Client: The target is a beta-lactamase hydrolase-like protein phosphatase-like domain-containing protein from Cyanophyceae.

Target sequence: METIQKINDELAIAGQISAAELSLIAEQGYKSILNLRAPDEEGFNDLEQISAWDLGLKYLNIPMHQINPQIALFVLQQIAELPKPMLIHCDCASRSVAMALIYIATRQGISLEDAFAQAKKLGVA

Starting nanobody sequence: EVQLLESGGGEVQPGGSLRLSCAASGFTSGIQFRSWYRQAPGKQREWVSTILTPSIIEYAESVKGRFTISRDNAKNTLYLQMSSLRAEDTAVYYCATLYIDIPGDRVRLYQYWGQGTLVTVKP

Modelled complex:
């Protein structure tokens, strides 16, 4: 079960996480979770937020059915502000991969447009 | 079958340099985020560096400015150029690849690991 993947010292990405994985994330010293799934997605876990809070994790859900520039700007701000290390997750990891890549690129001074273009060329946005 | 094979480890004096290589085979089309990790004796494996695209590269703070990750797509080979080596850099270094497979509209993540190569920085 290798669903959760570390990109650097600050960020990990995943698709949908299980209750066991949530406990492991807390034990591994993660501080926050950003869930990009919309509540109307099939398989959205209504209990995840409460479970994360019970484990002492900061938890934020920003519904985003697909990557778009306006929502992505808000997501990037939240990634920057949430305590680290953090996990970004969605259903199959595509949105999580895209947002992590865009965040890292823009922090390095790559334009938002170029970062989106790279994500689209890779097929994750 | 995907295989990752590291080489280039060895013994070096403090302040010295080594270049690690990771030859990859068996990959098909797909996205590859390629990384180096290391594990010192008695410690947990720690992240060293990741290259996501040729222009999007990250380093652990402990190695920033001393290590350089790169890749040669024609040779399917990942490199880690290490300089200004210190005793704390002694570890088994592992090549890793996060393979992102997109068959249709579903994304799958696969993590592949090499067997490791030992780097020893002598006192």

Consultant: All structures and binding outcomes here are computed predictions, and none has been measured.

Client: Numbering each chain sequentially, the first candidate makes L52Y and D105E in the binder. Leu52 in CDR2 rests against target Ile7 and Leu101, while Asp105 in CDR3 has no stable contact. Is binding better or worse than at the start?

Consultant: It is predicted to be far better, and both substitutions are kept. Tyr52 hydrogen-bonds to the backbone of target Ile7 and lies against Leu101 and Ile104. Glu105 makes no lasting contact, so the likelier contributor is tyrosine, whose ring can cover nonpolar surface while its hydroxyl reaches a polar partner.

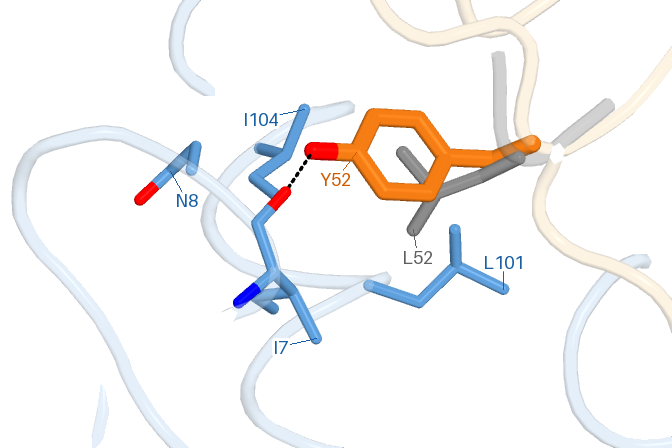
L52Y near target Ile7, Asn8, Leu101 and Ile104, with the old side chain gray, the new one orange and target residues blue. In every panel, a dashed line is a polar contact in that particular model; the discussion ignores those that don't recur across predictions.

Client: In CDR3, Glu105 has no steady partner and Gln111 grazes target Gln5. Do E105G and Q111R reduce affinity?

Consultant: No, they raise predicted affinity, and both carry forward. Arg111 hydrogen-bonds to target Gln5 and the backbone of Lys6, so its reach and multiple donors probably help. Gly105 makes no steady contact but could affect the loop's shape.

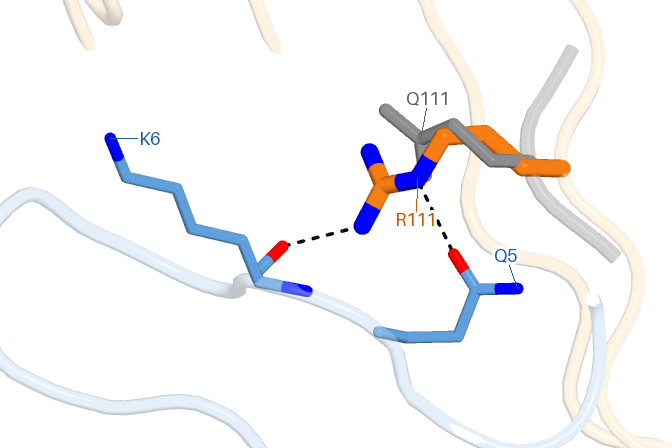
Q111R beside target Gln5 and Lys6.

Client: Binder Tyr52 engages target Ile7, Leu101 and Ile104, and Arg106 in CDR3 brushes target Asp91 and Cys92. Do Y52H and R106Y improve complementarity?

Consultant: No, predicted binding worsens greatly. No reliable bound arrangement emerges. Histidine may be too short and polar to replace tyrosine, but either substitution could be responsible.

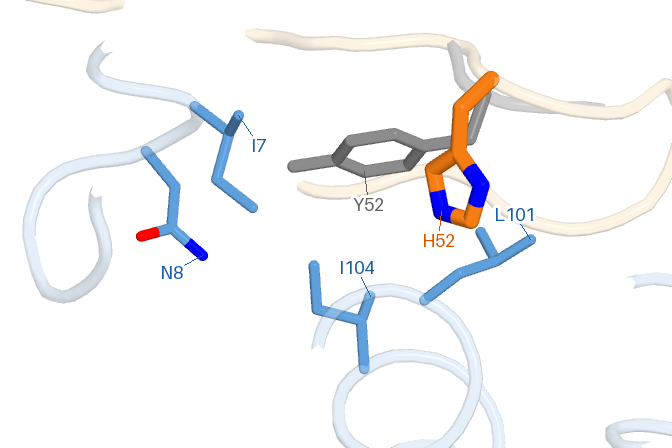
Y52H laid onto the earlier design's pose, near target Ile7, Leu101 and Ile104.

Client: Ile31 in CDR1 touches target Leu122, and binder Arg111 bonds to target Gln5 and Lys6. Is I31L with R111S affinity-enhancing, affinity-reducing or affinity-neutral?

Consultant: About neutral in the prediction, so neither is adopted. Leu31 still meets target Leu122, while Ser111 only skims Gln5. Binder Thr50 gains a hydrogen bond to the target's Ile7 backbone, and binder Glu58 a salt bridge with target Arg107, which may offset the lost arginine bonds.

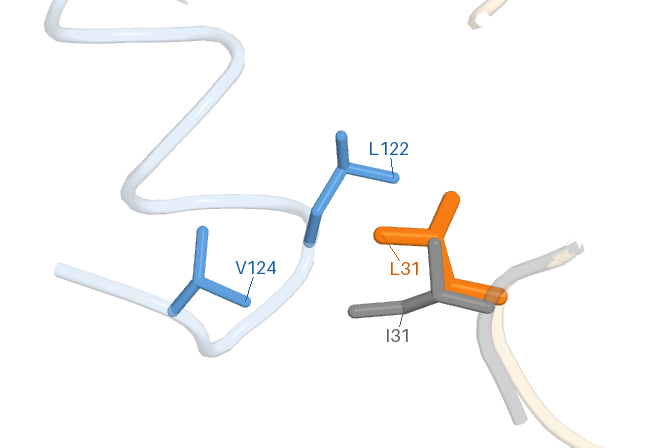
I31L beside target Leu122 and Val124.

Client: Are Y52M and L98M favourable? Tyr52 bonds to the target's Ile7 backbone, and Leu98 in CDR3 leans on target Gln5.

Consultant: No, they are predicted to be strongly unfavourable. Met52 contacts target Ile7, Leu101 and Ile104, and Met98 reaches target Ile13 as well as Gln5. Packing survives but tyrosine's hydrogen bond goes, suggesting that nonpolar contact alone is a poor substitute.

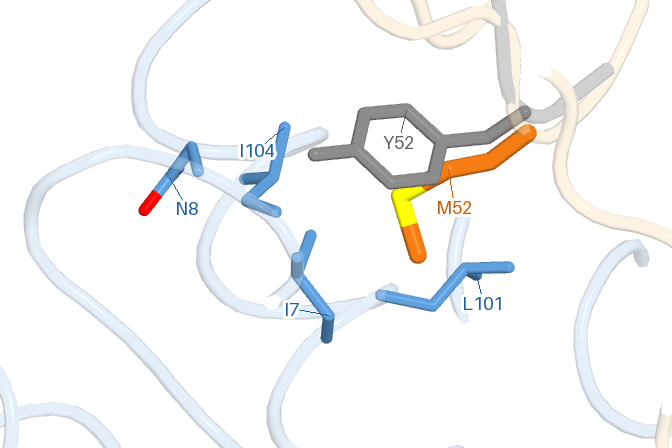
Y52M among target Ile7, Leu101 and Ile104.

Client: Say what Y52L and R111Q do to the interaction. They restore the starting residues where the binder now bonds to target Ile7, Gln5 and Lys6.

Consultant: They loosen the modelled interaction greatly. Leu52 touches target Ile104 and Gln111 touches target Gln5, neither with a hydrogen bond. Since the candidate with Ser111 holds its ground, losing tyrosine is probably the larger cost.

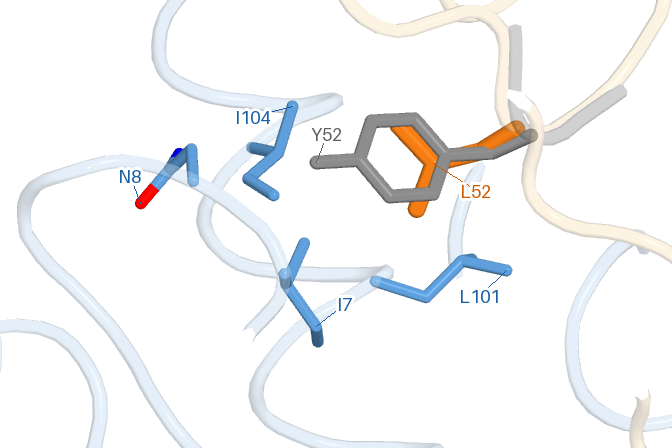
Y52L near target Ile7, Leu101 and Ile104.

Client: Ile56 in CDR2 sits against target Leu101, Ala105 and Gln118, while binder Arg106 lightly touches target Asp91 and Cys92. Do I56H and R106V leave binding better or worse than in the best design so far?

Consultant: Far worse, by prediction, with no dependable pose to inspect. A polar histidine may suit that largely nonpolar patch poorly, though its effect cannot be separated from that of Val106.

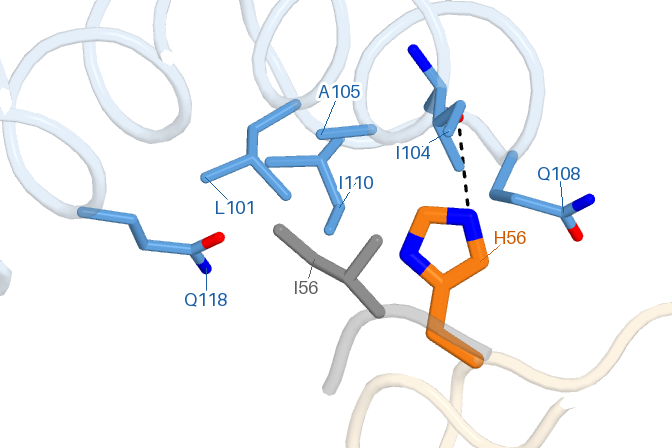
I56H near target Leu101, Ala105 and Gln118.

Client: Does Y52L with V107I reduce affinity? Tyr52 holds the target's Ile7 backbone, and Val107 in CDR3 contacts target Cys92 and Ser94.

Consultant: Yes, predicted affinity falls sharply. Ile107 adds contact with target Ala93, and Leu52 still covers target Leu101 and Ile104. Leucine lacks both ring and hydroxyl, which again points to the loss of tyrosine.

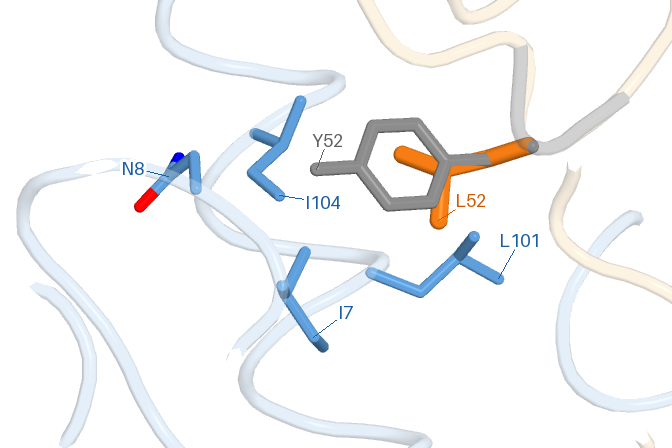
Y52L beside target Ile7, Asn8, Leu101 and Ile104.

Client: In CDR3, Ile102 grazes target Leu122, Gly123 and Val124, while Leu109 nestles against target Gln5, Ile13 and Ala93. Do I102T and L109H improve complementarity?

Consultant: No, computed binding is much worse. Thr102 has no steady contact, His109 retains only target Gln5, and binder Val107 loses target Cys92. Making both positions more polar plausibly weakens the loop's hydrophobic packing.

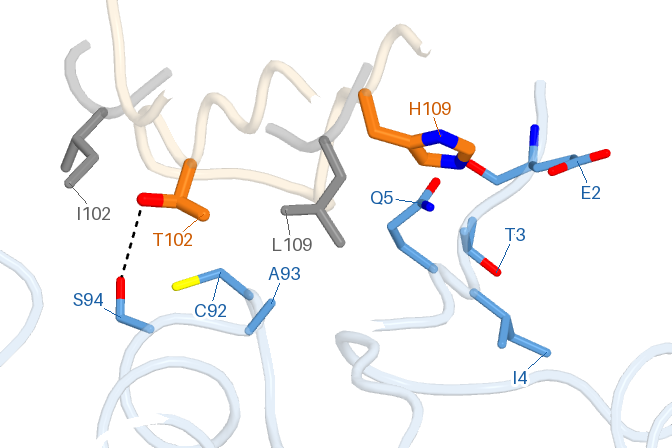
L109H and I102T, with target Gln5, Cys92, Ala93 and Ser94.

Client: Ile57 in CDR2 hydrogen-bonds through its backbone to target Gln108. How would you categorise I57L?

Consultant: As roughly neutral for predicted affinity, so Ile57 stays. Leu57 makes the same bond, presumably because a backbone contact depends little on which of these similar side chains is attached.

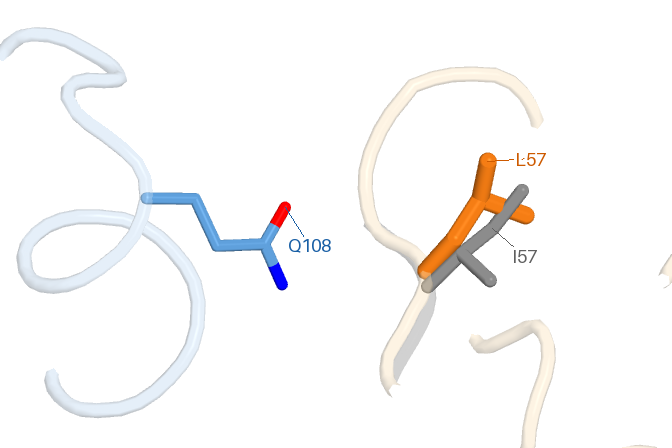
I57L beside target Gln108.

Client: Glu58 in CDR2 hydrogen-bonds to target Asn8 and touches Ile104, while binder Leu98 meets target Gln5. Could you say whether E58I with L98W is favourable?

Consultant: It is predicted to be very unfavourable, and the binder's placement becomes uncertain. Isoleucine's side chain cannot hydrogen-bond and tryptophan may crowd its site, so either could contribute.

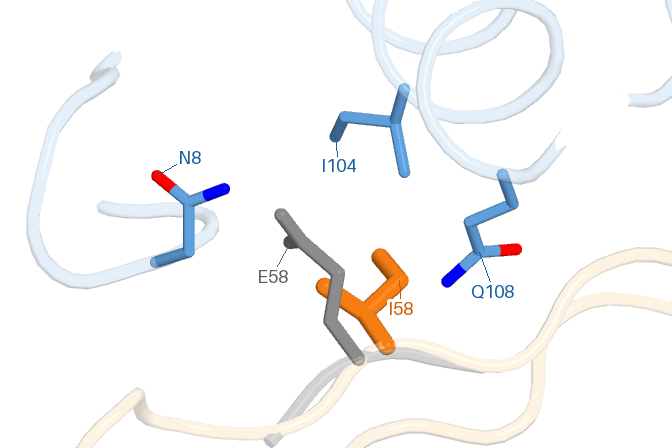
E58I near target Asn8, Ile104 and Gln108.

Client: Asp101 in CDR3 has no stable target contact. What does D101R do to the interaction?

Consultant: It tightens the predicted interaction and joins the best design so far. Arg101 has no steady partner either, but binder Arg106 now forms a salt bridge with target Asp91. The effect seems indirect: removing a nearby negative charge may free Arg106 to face the target.

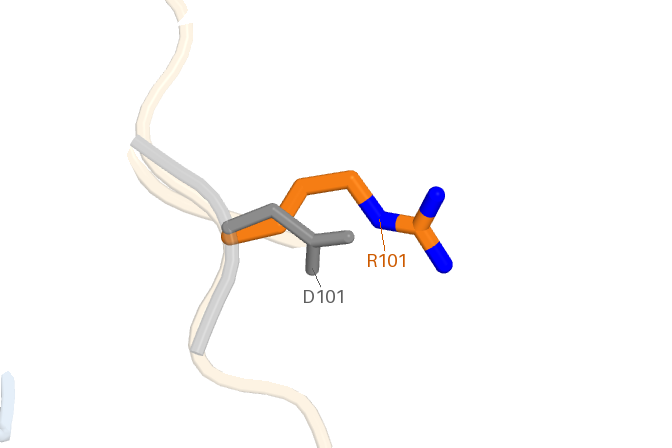
D101R, with no target residue close enough to be drawn.

Client: Binder Arg106 pairs with target Asp91 and touches Cys92, and binder Arg111 bonds to target Gln5 and Lys6. Is binding better or worse with R106N and R111H?

Consultant: Far worse in the prediction. Asn106 loses both contacts, and His111 bonds to target Gln5 but no longer to the Lys6 backbone. Both replacements probably lack arginine's reach, and asparagine has no charge for a salt bridge.

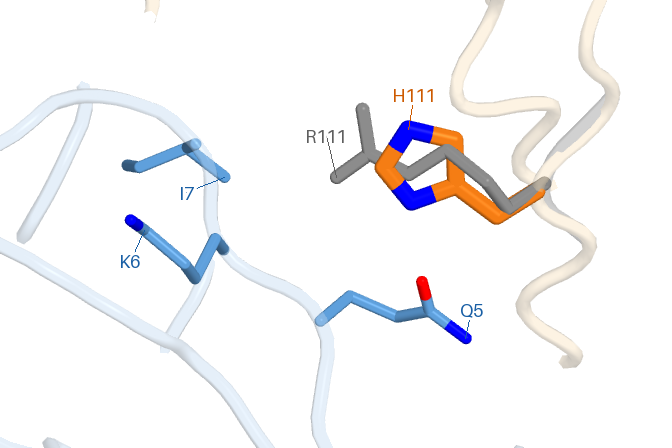
R111H beside target Gln5, Lys6 and Ile7.

Client: Does E58Q alone reduce affinity? Glu58 still bonds to target Asn8 and rests against Ile104.

Consultant: Yes, predicted affinity drops steeply. Gln58 keeps the same contacts, and binder Val107 slipping off target Ala93 hardly explains so large a loss. The negative charge may matter: Glu58 pairs with target Arg107 in the starting model, although not in the best design so far.

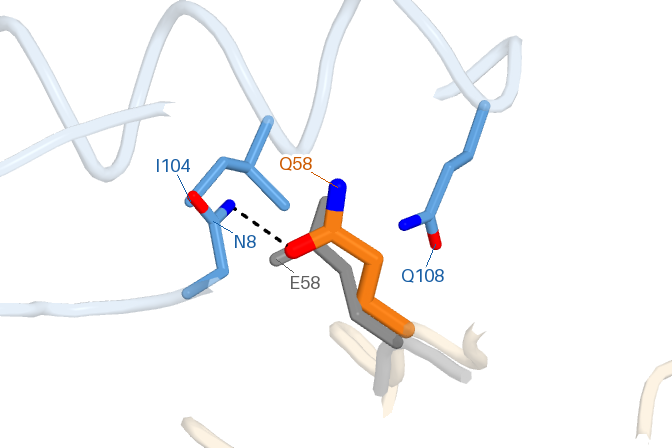
E58Q beside target Asn8, Ile104 and Gln108.

Client: Binder Ile102 lies on target Gly123, and binder Arg106 engages target Asp91 and Cys92. Do I102S and R106L improve complementarity?

Consultant: No, modelled binding worsens. Neither new residue keeps a steady contact. Serine is probably too small to reach target Gly123, and leucine cannot pair with an aspartate.

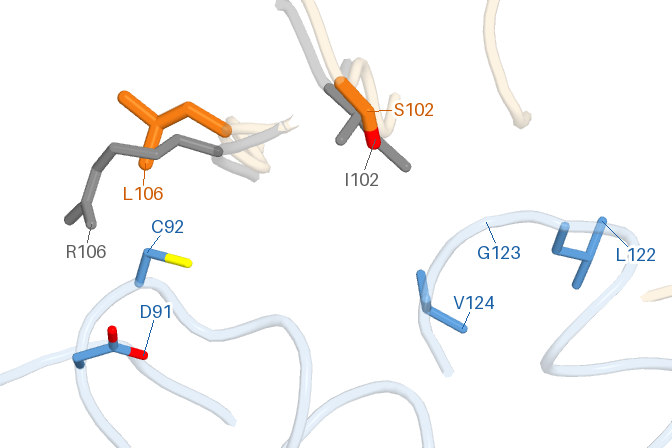
I102S and R106L, with target Asp91, Cys92 and Gly123.

Client: Categorise Y52L with L109I. Tyr52 contacts target Ile7, Leu101 and Ile104, and Leu109 contacts target Gln5, Ile13 and Ala93.

Consultant: Strongly affinity-reducing, as computed, with no trustworthy bound structure. That fits the other candidates that give up Tyr52, so it says little about whether Ile109 alone would be tolerated.

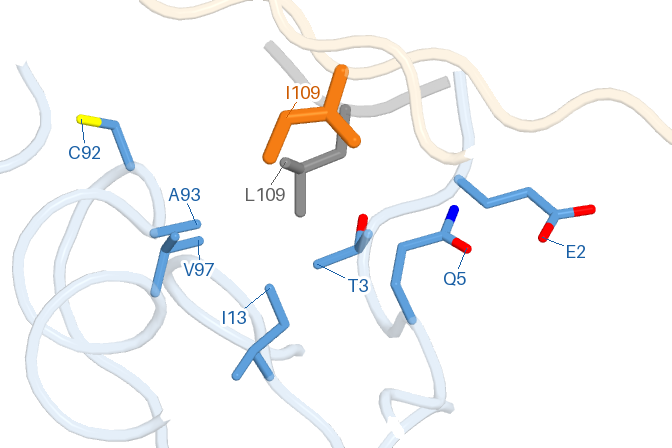
L109I laid onto the earlier design's pose, near target Gln5, Ile13 and Ala93.

Client: Are E58Y and V107I favourable? Glu58 bonds to target Asn8, and Val107 lies along target Cys92, Ala93 and Ser94.

Consultant: No, the prediction is highly unfavourable, and it cannot place the binder with confidence. Given the cost of even glutamine at position 58, a bulky, uncharged tyrosine is the likelier cause, though Ile107 may contribute.

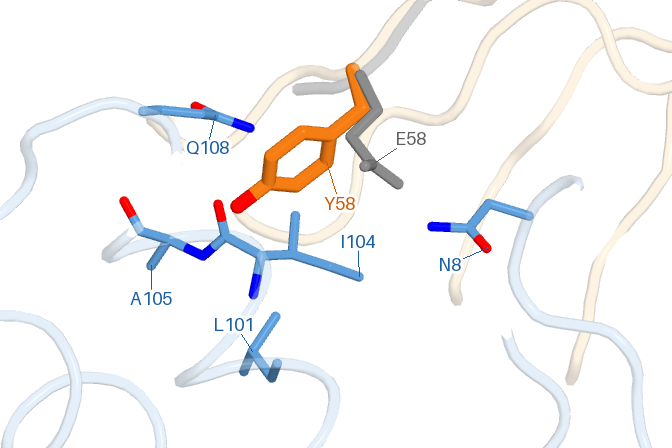
E58Y laid onto the earlier design's pose, near target Asn8, Ile104 and Gln108.

Client: Ser55 in CDR2 hydrogen-bonds to target Gln118, and binder Arg106 pairs with target Asp91. Say what S55H and R106W do to the interaction.

Consultant: They are expected to loosen it greatly. His55 only brushes target Gln108, Ile110 and Gln118, while Trp106 keeps contact with target Cys92 but loses the salt bridge. Added bulk apparently cannot replace those polar bonds.

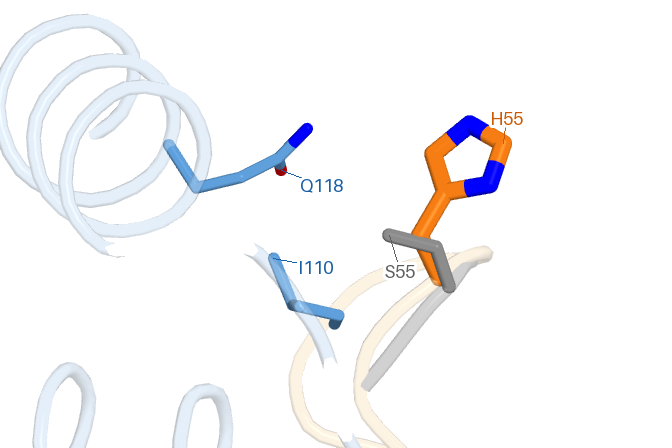
S55H beside target Ile110 and Gln118.

Client: Which design is best overall?

Consultant: The one carrying L52Y, D101R, D105G and Q111R relative to the start. It is predicted to bind far better than the starting nanobody, with a confidently modelled interface.

Final sequence: EVQLLESGGGEVQPGGSLRLSCAASGFTSGIQFRSWYRQAPGKQREWVSTIYTPSIIEYAESVKGRFTISRDNAKNTLYLQMSSLRAEDTAVYYCATLYIRIPGGRVRLYRYWGQGTLVTVKP

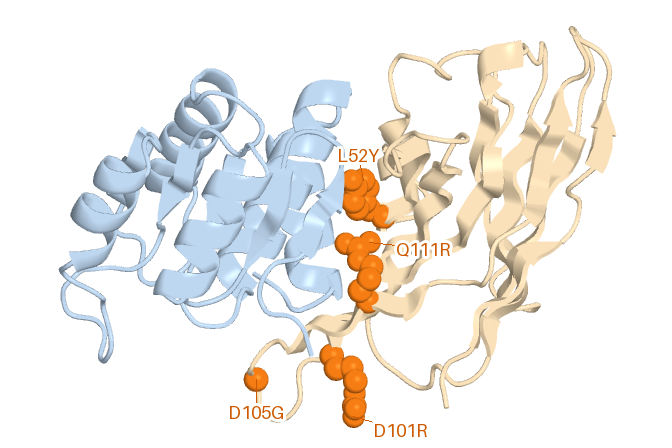
The whole final complex, with the target pale blue, the binder pale orange and side chains that differ from the start as orange spheres.

Client: What does this target want from a binder?

Consultant: In CDR2, the predictions favour tyrosine at 52, bonding to the target's Ile7 backbone while covering Leu101 and Ile104, and glutamate at 58 beside target Asn8. They also favour keeping a small polar Ser55 for target Gln118 and a nonpolar Ile56 for target Leu101 and Ala105. Position 57 bonds through its backbone and accepts leucine.

In CDR3, they favour Arg106 facing target Asp91, apparently helped by arginine in place of aspartate at 101, with aliphatic side chains at 98, 102, 107 and 109 supplying the packing. Arg111 reaches target Gln5 and Lys6, though it seems less essential than Tyr52.

The predictions argue against replacing Tyr52, neutralising Glu58, giving up Arg106, or putting histidine at 55, 56 or 109. Of these warnings, only the one about Glu58 rests on an isolated substitution; the others are inferred from pairs.